# Editing a minibinder against a Solanum cystatin domain-containing protein

The target is a cystatin domain-containing protein from Solanum.

Target sequence: MYRDACIKYYRQLEESDGFDFDEYPGACMLTPIYPIMGFELFPNFVDRIKGYASLAIKQYFGNDGKERTVTEIVRLNAGGPRDFAYYITFKINNEGKEETFQAKVERTIGRTLQVPMCRRKV

Starting binder: NIKEMLKEMFKKMDKQEIRDFFYYTYYAHLEWLKKKGFSKEEITKTLEKMIDLYKSIAKDMNVFESEKSMEKFFDFMKKVRKNALKQ

Predicted starting complex, target first:
């Protein structure tokens, strides 16, 4: 049961770049990327994660004078084998149009935040 | 092994992020064990081993300001398990 769940989990992590997996088999398998379930119950934490997503969107679109707001955190994972990162699936309002994005937001040297990945989810 | 691997990852995290790791991995594993139909006894045993590991790491890395705050934190996690297993 654990072995098959591990194989599936690692395959799904690799295929999704850490953003999507069906099941988390637990710490007994050295699974450094974990789901943050129930985050909606913690408004201050949600605001912080929305801030990270907003940073990613600013980097993605650059300074083009258009307004884009993060409206919803859809899914949240965290961890990593080398650097601690948040794997954020979120929605934005892009000038009245809803779009879904994925962003990896990580701490690097000096504990600053970097956004090594941000992409549209189709 | 697993203890030392986790300690290496935790060196890059602040103490609040480490405490969040303890809680969210514990909660996610609890929910997975329930979904897979493990008995209450099996779930309790597995999660208590996880707490023992996390306490050992927390002591090594001074994650908590005191032993009292550490025990309060892990007692809260035990309450979460007990409440989740009532149903």
């Amino acid at each position: 049961m654990y072995r098959d769940a591990c194989i599936k989990y690692y395959r799904q992590l690799e295929e999704s770049d850490g953003f999507d997996f069906d099941e988390y088999p637990g710490a007994c398998m050295l699974t450094p990327i974990y789901p943050i379930m129930g985050f909606e119950l913690f408004p201050n934490f949600v605001d912080r994660i929305k801030g990270y997503a907003s940073l990613a969107i600013k980097q993605y679109f650059g300074n083009d004078g258009k307004e884009r707001t993060v409206t919803e955190i859809v899914r949240l994972n965290a961890g990593g084998p080398r650097d601690f990162a948040y794997y954020i699936t979120f929605k934005i309002n892009n000038e009245g149009k809803e779009e879904t994005f994925q962003a990896k937001v990580e701490r690097t040297i000096g504990r600053t935040l970097q956004v090594p990945m941000c992409r549209r989810k189709v | 092994n697993i203890k030392e691997m986790l300690k290496e990852m935790f060196k890059k995290m602040d103490k609040q992020e480490i405490r969040d790791f303890f809680y969210y991995t514990y909660y996610a594993h609890l929910e997975w064990l329930k979904k897979k139909g493990f008995s209450k006894e099996e779930i309790t045993k597995t999660l208590e081993k996880m707490i023992d590991l996390y306490k050992s790491i927390a002591k090594d890395m001074n994650v908590f300001e005191s032993e009292k705050s550490m025990e309060k934190f892990f007692d809260f996690m035990k309450k979460v398990r007990k409440n989740a297993l009532k149903q």

All structures here are computer models, and every binding outcome is a prediction drawn from them.

## The first helix and its loop

The first mutant carries p.Lys12Pro. Binder Lys12, in helix 1, forms a salt bridge with target Asp83 and hydrogen-bonds to the backbone of target Arg82. The mutant is a comparable predicted hit to the incumbent, the best design so far, and is set aside. Proline gives up those contacts but makes a backbone hydrogen bond to target Arg111, which may compensate.

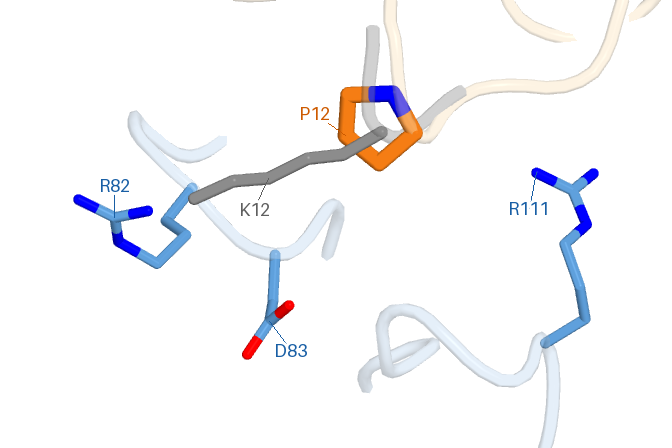
The p.Lys12Pro site, with the old side chain gray, the new one orange and target Arg82, Asp83 and Arg111 blue. Dashes in these pictures mark polar contacts in a single prediction; the text follows the consensus of the predictions, so the two can differ.

Next come p.Ile2Glu and p.Met13Leu. Binder Ile2 has no lasting target contact, while Met13, in the loop after helix 1, rests on target Phe84. Predicted affinity improves, and this mutant becomes the incumbent. Glu2 reaches target Met29, and Leu13 keeps the Phe84 contact. The less flexible leucine may suit that aromatic surface, but either edit could be responsible.

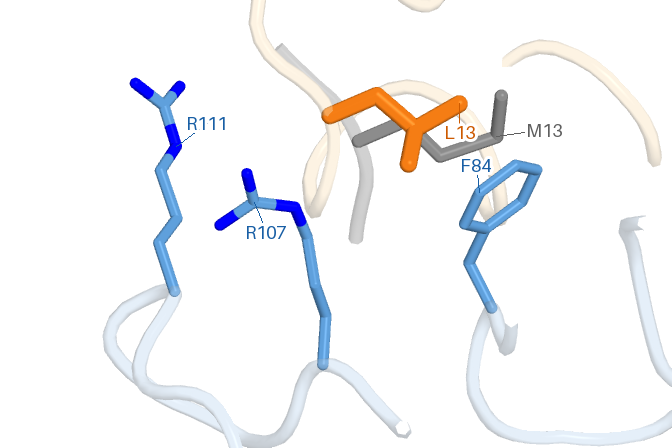
The p.Met13Leu edit beside target Phe84, Arg107 and Arg111.

## Along the second helix

The edits p.Leu13Val and p.Trp32Leu shrink two side chains. Binder Leu13 touches target Phe84; Trp32 spreads across target Tyr2, Ala5, Glu23, Tyr24 and Pro25, hydrogen-bonding to Glu23. Against the incumbent, this mutant loses on predicted affinity. Val13 still meets Phe84, but Leu32 retains only Glu23 and Pro25. Reduced packing at either site could contribute.

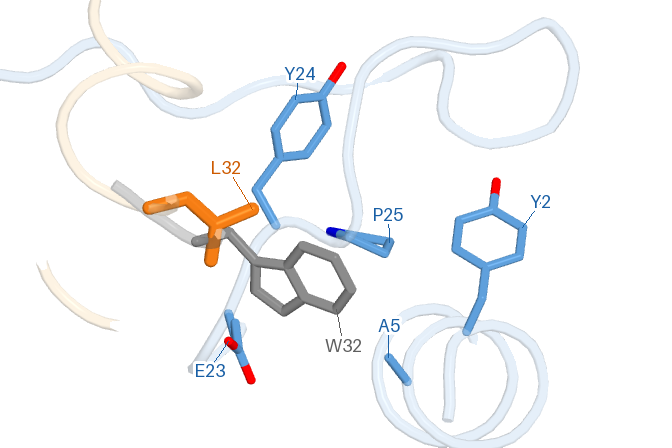
The p.Trp32Leu edit with target Tyr2, Ala5, Glu23, Tyr24 and Pro25.

Another mutant combines p.Tyr24Asp and p.Tyr27His. Binder Tyr24 lies against target Tyr34 and Ile36, and binder Tyr27 against target Met37. Predicted binding deteriorates sharply. The model cannot place the binder reliably, so no new contacts can be read. Putting a charged aspartate against a nonpolar patch is plausibly costly, though the histidine may share the blame.

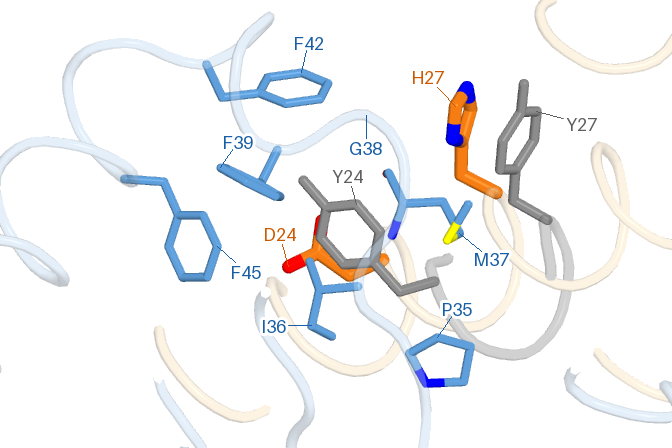
The p.Tyr24Asp and p.Tyr27His edits near target Ile36, Met37, Phe39, Phe42 and Phe45.

The pair p.Tyr24Ser and p.Trp32Val removes the binder's ring on target Tyr34 and Ile36, along with the one covering target Tyr2 and Glu23 to Pro25. With these edits, the binder is expected to hold the target far more loosely. Again the binding arrangement is uncertain. Both discarded mutants at binder position 24 lack its ring, suggesting that it matters, although neither isolates it.

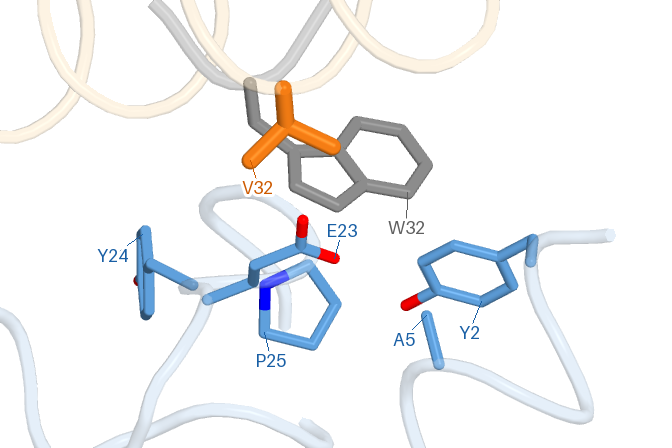
The p.Trp32Val edit with target Tyr2, Ala5, Glu23, Tyr24 and Pro25.

Two acids change in p.Glu17Ile and p.Glu31Ser. Binder Glu17 pairs with target Arg107, and Glu31 leans on target Met37. Modelled binding is about the same, and the incumbent stays. Ile17 now contacts target Phe84, perhaps offsetting the lost salt bridge, while Ser31 still reaches Met37.

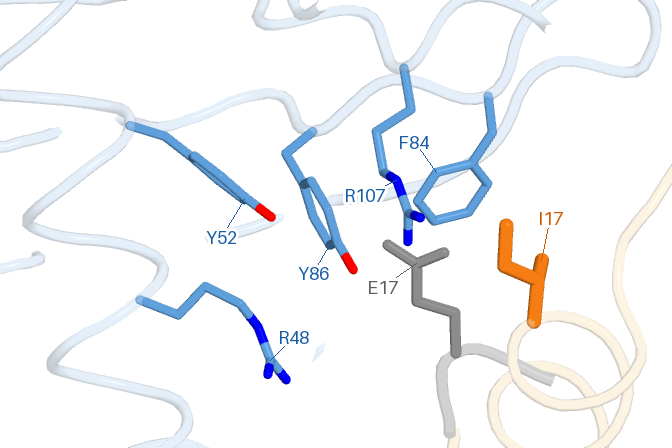
The p.Glu17Ile edit among target Arg48, Tyr52, Phe84, Tyr86 and Arg107.

The edit p.Gln16Arg lengthens a binder side chain that only grazes target Arg48. The result is a predicted hit comparable to the incumbent, and it is not kept. The new arginine lies against Arg48, where repulsion between like charges may cancel the added packing.

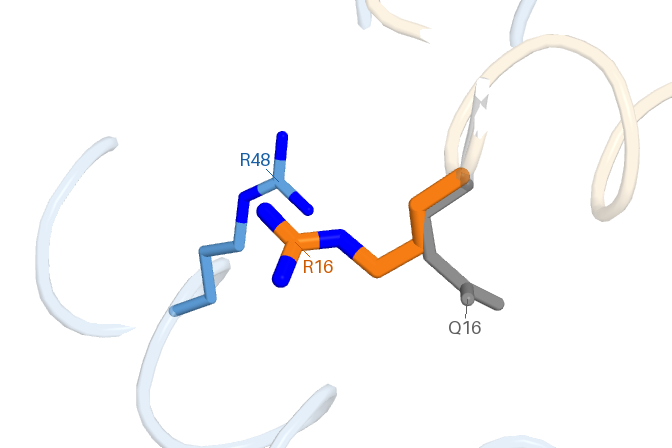
The p.Gln16Arg edit next to target Arg48.

In p.Tyr27Leu, the binder's ring on target Met37 becomes an aliphatic side chain. The predicted affinity class is unaltered, so tyrosine stays. Leucine also touches Met37, suggesting that nonpolar contact suffices here.

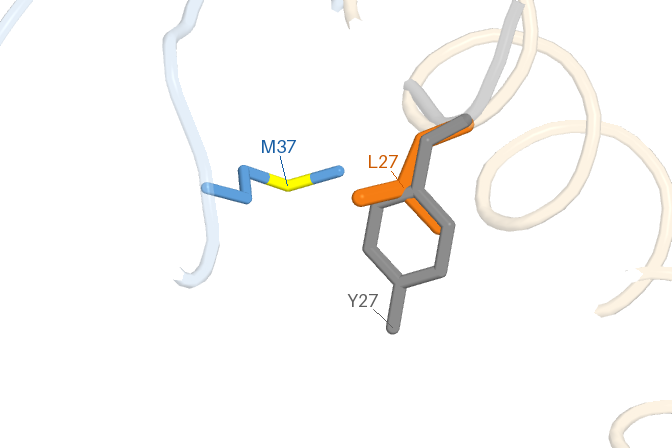
The p.Tyr27Leu edit next to target Met37.

The edit p.Tyr24Phe removes the hydroxyl from the binder's ring on target Tyr34 and Ile36. This mutant beats the incumbent on predicted affinity and replaces it. Phe24 keeps both contacts and adds target Phe42 and Phe45, while binder Tyr23 also reaches Phe42. A hydroxyl is costly to bury without a partner, so the bare ring probably settles better into this hydrophobic patch. That also fits the results with aspartate and serine.

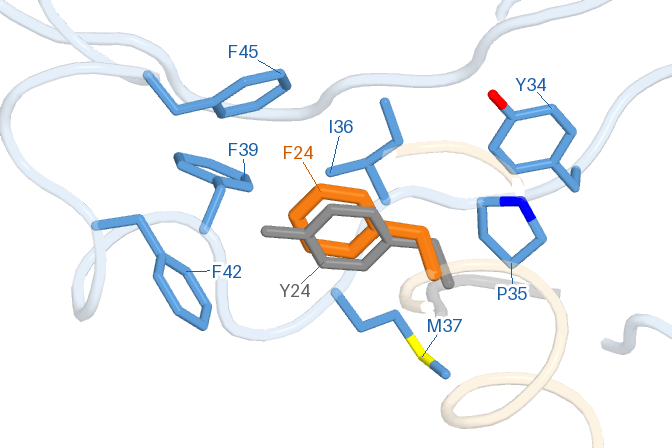
The p.Tyr24Phe edit among target Tyr34, Ile36, Phe39, Phe42 and Phe45.

## Around target Phe84, Arg107 and Gly26

The edit p.Asp14Pro alters a binder loop residue that just brushes target Arg111. Computed binding improves, giving a new incumbent. Pro14 and binder Leu13 now both rest on target Arg107, and binder Lys11 gains a backbone hydrogen bond to Arg111, although binder Lys12 loses its bond to target Arg82. Proline restricts the backbone and may hold the loop in a shape that fits.

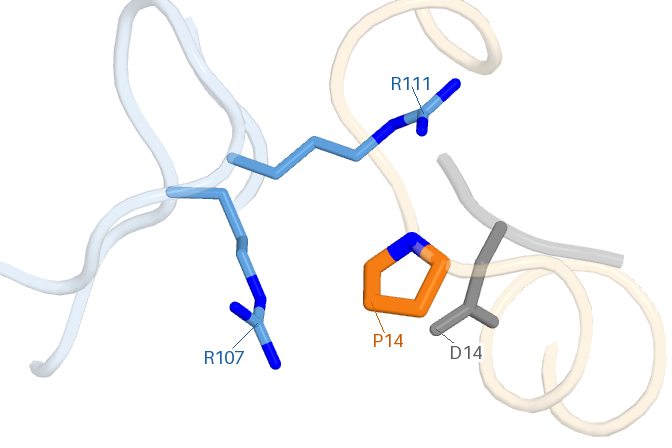
The p.Asp14Pro edit beside target Arg107 and Arg111.

Next are p.Phe21Tyr and p.Thr46Ile. Binder Phe21 touches target Tyr34, whereas Thr46, in helix 3, has no persistent target contact. With both edits adopted, the binder is predicted to bind more tightly, and it becomes the incumbent. Tyr21 still touches Tyr34, and Ile46 remains off the interface. Elsewhere, binder His29 gains contact with target Tyr24, and binder Trp32 hydrogen-bonds to target Glu23. The edited residues' own contacts do not explain the gain.

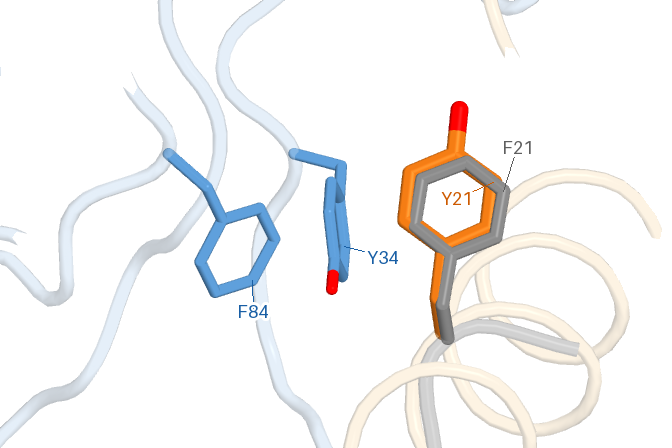
The p.Phe21Tyr edit with target Tyr34 and Phe84.

A further mutant joins p.Leu13Phe and p.His29Met. Binder Leu13 sits against target Phe84 and Arg107, with a backbone hydrogen bond to target Arg111. Binder His29 touches target Tyr24 and hydrogen-bonds to the backbone of target Gly26. Predicted binding is much weaker. Phe13 keeps only Phe84, and Met29 touches target Gly26 and Ala27 without the hydrogen bond. Binder Met9 loses Phe84 and binder Lys12 its salt bridge, so the bulky ring may displace the loop.

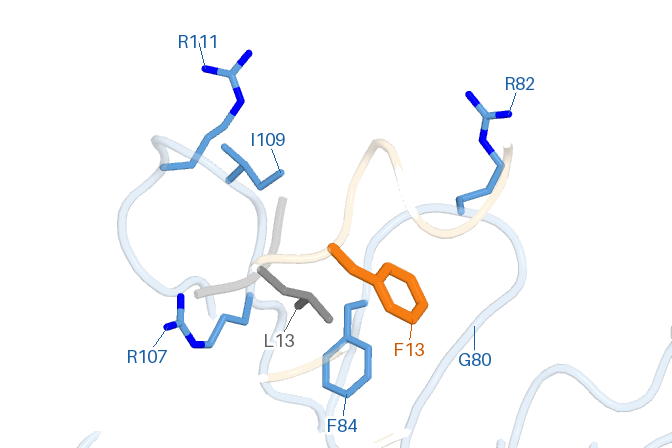
The p.Leu13Phe edit near target Arg82, Phe84, Arg107, Ile109 and Arg111.

The edits p.Glu2Ile and p.Glu17Tyr follow. Binder Glu2 now scarcely meets target Met29, while Glu17 hydrogen-bonds to target Tyr52 and Tyr86 and pairs with target Arg107. The mutant is a far weaker predicted hit than the incumbent. Ile2 touches Met29; Tyr17 contacts target Phe84 and hydrogen-bonds to Arg107, but the acid's network is gone. Binder Leu13 also loses Arg107 and Arg111. Since isoleucine was tolerated at position 17 in an earlier background, crowding may matter more than lost charge, and the reversal at position 2 may contribute.

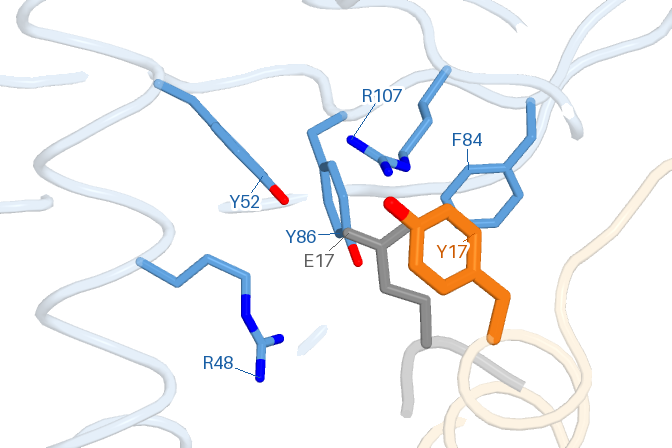
The p.Glu17Tyr edit among target Arg48, Tyr52, Phe84, Tyr86 and Arg107.

On its own, p.His29Asp replaces the binder residue that touches target Tyr24 and bonds to the backbone of target Gly26. The predicted affinity class is unaltered, and histidine stays. Asp29 hydrogen-bonds to the backbone of target Ala27 instead, so one polar contact may substitute for another.

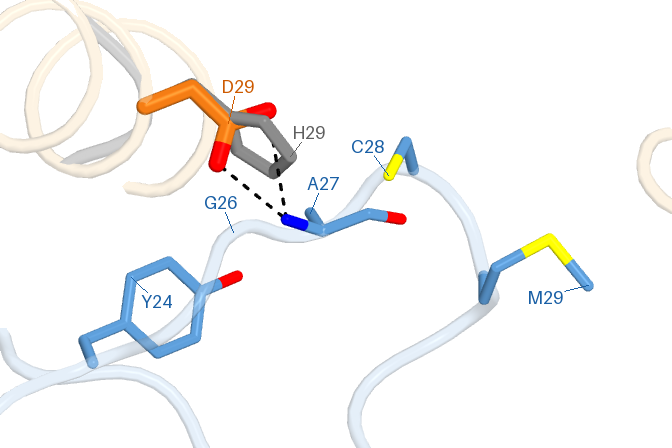
The p.His29Asp edit near target Tyr24, Gly26 and Ala27.

The next mutant carries p.Leu13Ile and p.Tyr21Phe. Binder Leu13 contacts target Phe84, Arg107 and Arg111, and Tyr21 contacts target Tyr34. It loses to the incumbent on predicted affinity. Phe21 keeps Tyr34, but Ile13 keeps only Phe84, and binder Met9 and Lys12 again lose contacts. Isoleucine, like valine, branches close to the backbone and may fit the loop poorly, though the missing hydroxyl at position 21 could also count.

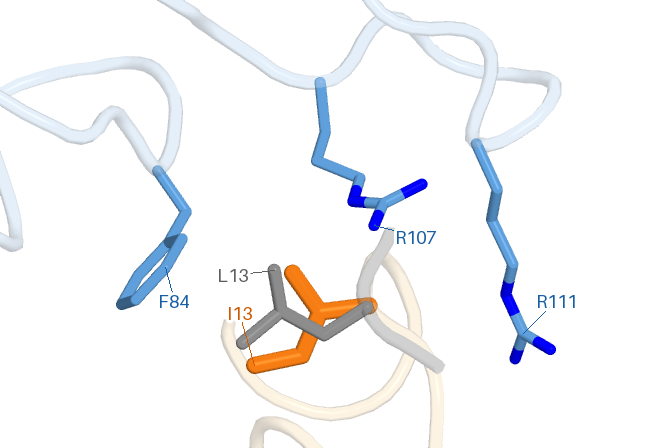
The p.Leu13Ile edit beside target Phe84, Arg107 and Arg111.

The pair p.Leu13Glu and p.Asp20Trp changes that same leucine and binder Asp20, which touches target Phe45 and forms a salt bridge with target Arg48. Modelled binding deteriorates greatly. Glu13 still touches target Phe84 and pairs with target Arg107, while Trp20 lies on target Phe42 and Phe45. However, binder Glu17 shifts toward Arg48 and loses target Tyr52 and Tyr86. The new contacts apparently fail to repay this disruption, whichever edit causes it.

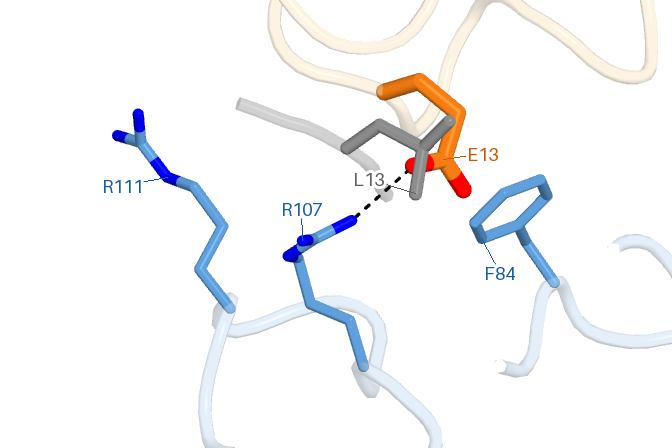
The p.Leu13Glu edit beside target Phe84, Arg107 and Arg111.

## The far end of the second helix

Another mutant combines p.Trp32Ala, p.Lys36Gln and p.Ala84Ile. Binder Trp32 covers target Tyr2 and Glu23 to Gly26, Lys36 pairs with target Glu23, and Ala84, in helix 4, makes no regular target contact. The edited binder is predicted to bind more tightly and becomes the incumbent. Ala32 touches only target Tyr24, Gln36 hydrogen-bonds to the backbone of target Pro25, and binder Lys35 takes over the Glu23 salt bridge. Ile84 stays off the interface. No edit can be credited alone, but tryptophan is dispensable in this setting, so its loss need not explain the earlier leucine and valine results.

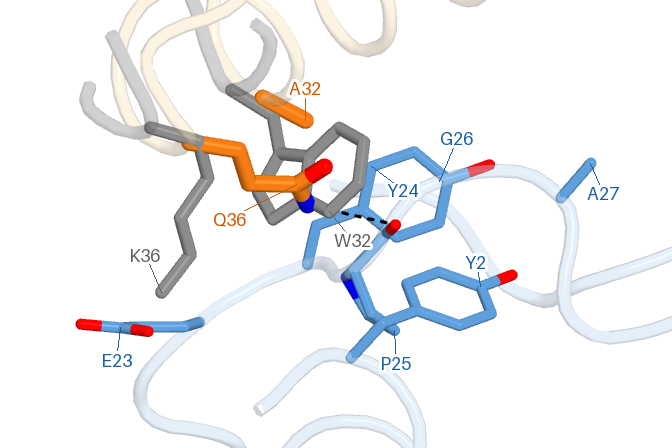
The p.Trp32Ala and p.Lys36Gln edits near target Tyr2, Glu23, Tyr24, Pro25 and Gly26.

## What the target asks of a binder

This last incumbent is the best design overall, with a confidently modelled interface and predicted binding far stronger than at the start. It carries p.Ile2Glu, p.Met13Leu, p.Asp14Pro, p.Phe21Tyr, p.Tyr24Phe, p.Trp32Ala, p.Lys36Gln, p.Thr46Ile and p.Ala84Ile.

Final binder: NEKEMLKEMFKKLPKQEIRDYFYFTYYAHLEALKKQGFSKEEITKILEKMIDLYKSIAKDMNVFESEKSMEKFFDFMKKVRKNILKQ

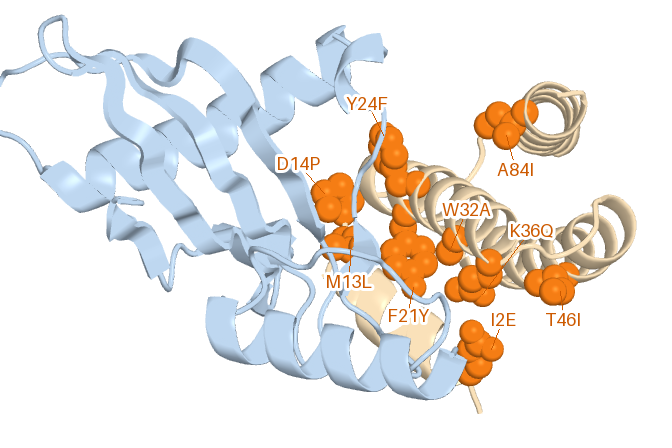
The final complex, with the target pale blue, the binder pale orange and side chains that differ from the start as orange spheres.

The predictions favor phenylalanine at binder position 24, against target Tyr34, Ile36, Phe39, Phe42 and Phe45, with a neighboring ring at position 21. They also favor Leu13 and Pro14 in the binder's loop, fitted against target Phe84, Arg107 and Arg111. Of these preferences, only Phe24 and Pro14 rest on single edits.

Around these contacts, the best model pairs binder Glu17 and Asp20 with target Arg107 and Arg48, and binder Lys12 and Lys35 with target Asp83 and Glu23. Binder positions 12, 16, 27, 29 and 31 tolerate the alternatives tried in mutants that tie, and position 32 can be small when accompanied by Gln36 and Ile84.

On the evidence of combined edits, the predictions discourage small polar or charged residues at binder position 24, replacing Leu13 with valine, isoleucine, phenylalanine or glutamate, and large rings in place of the acids at positions 17 and 20.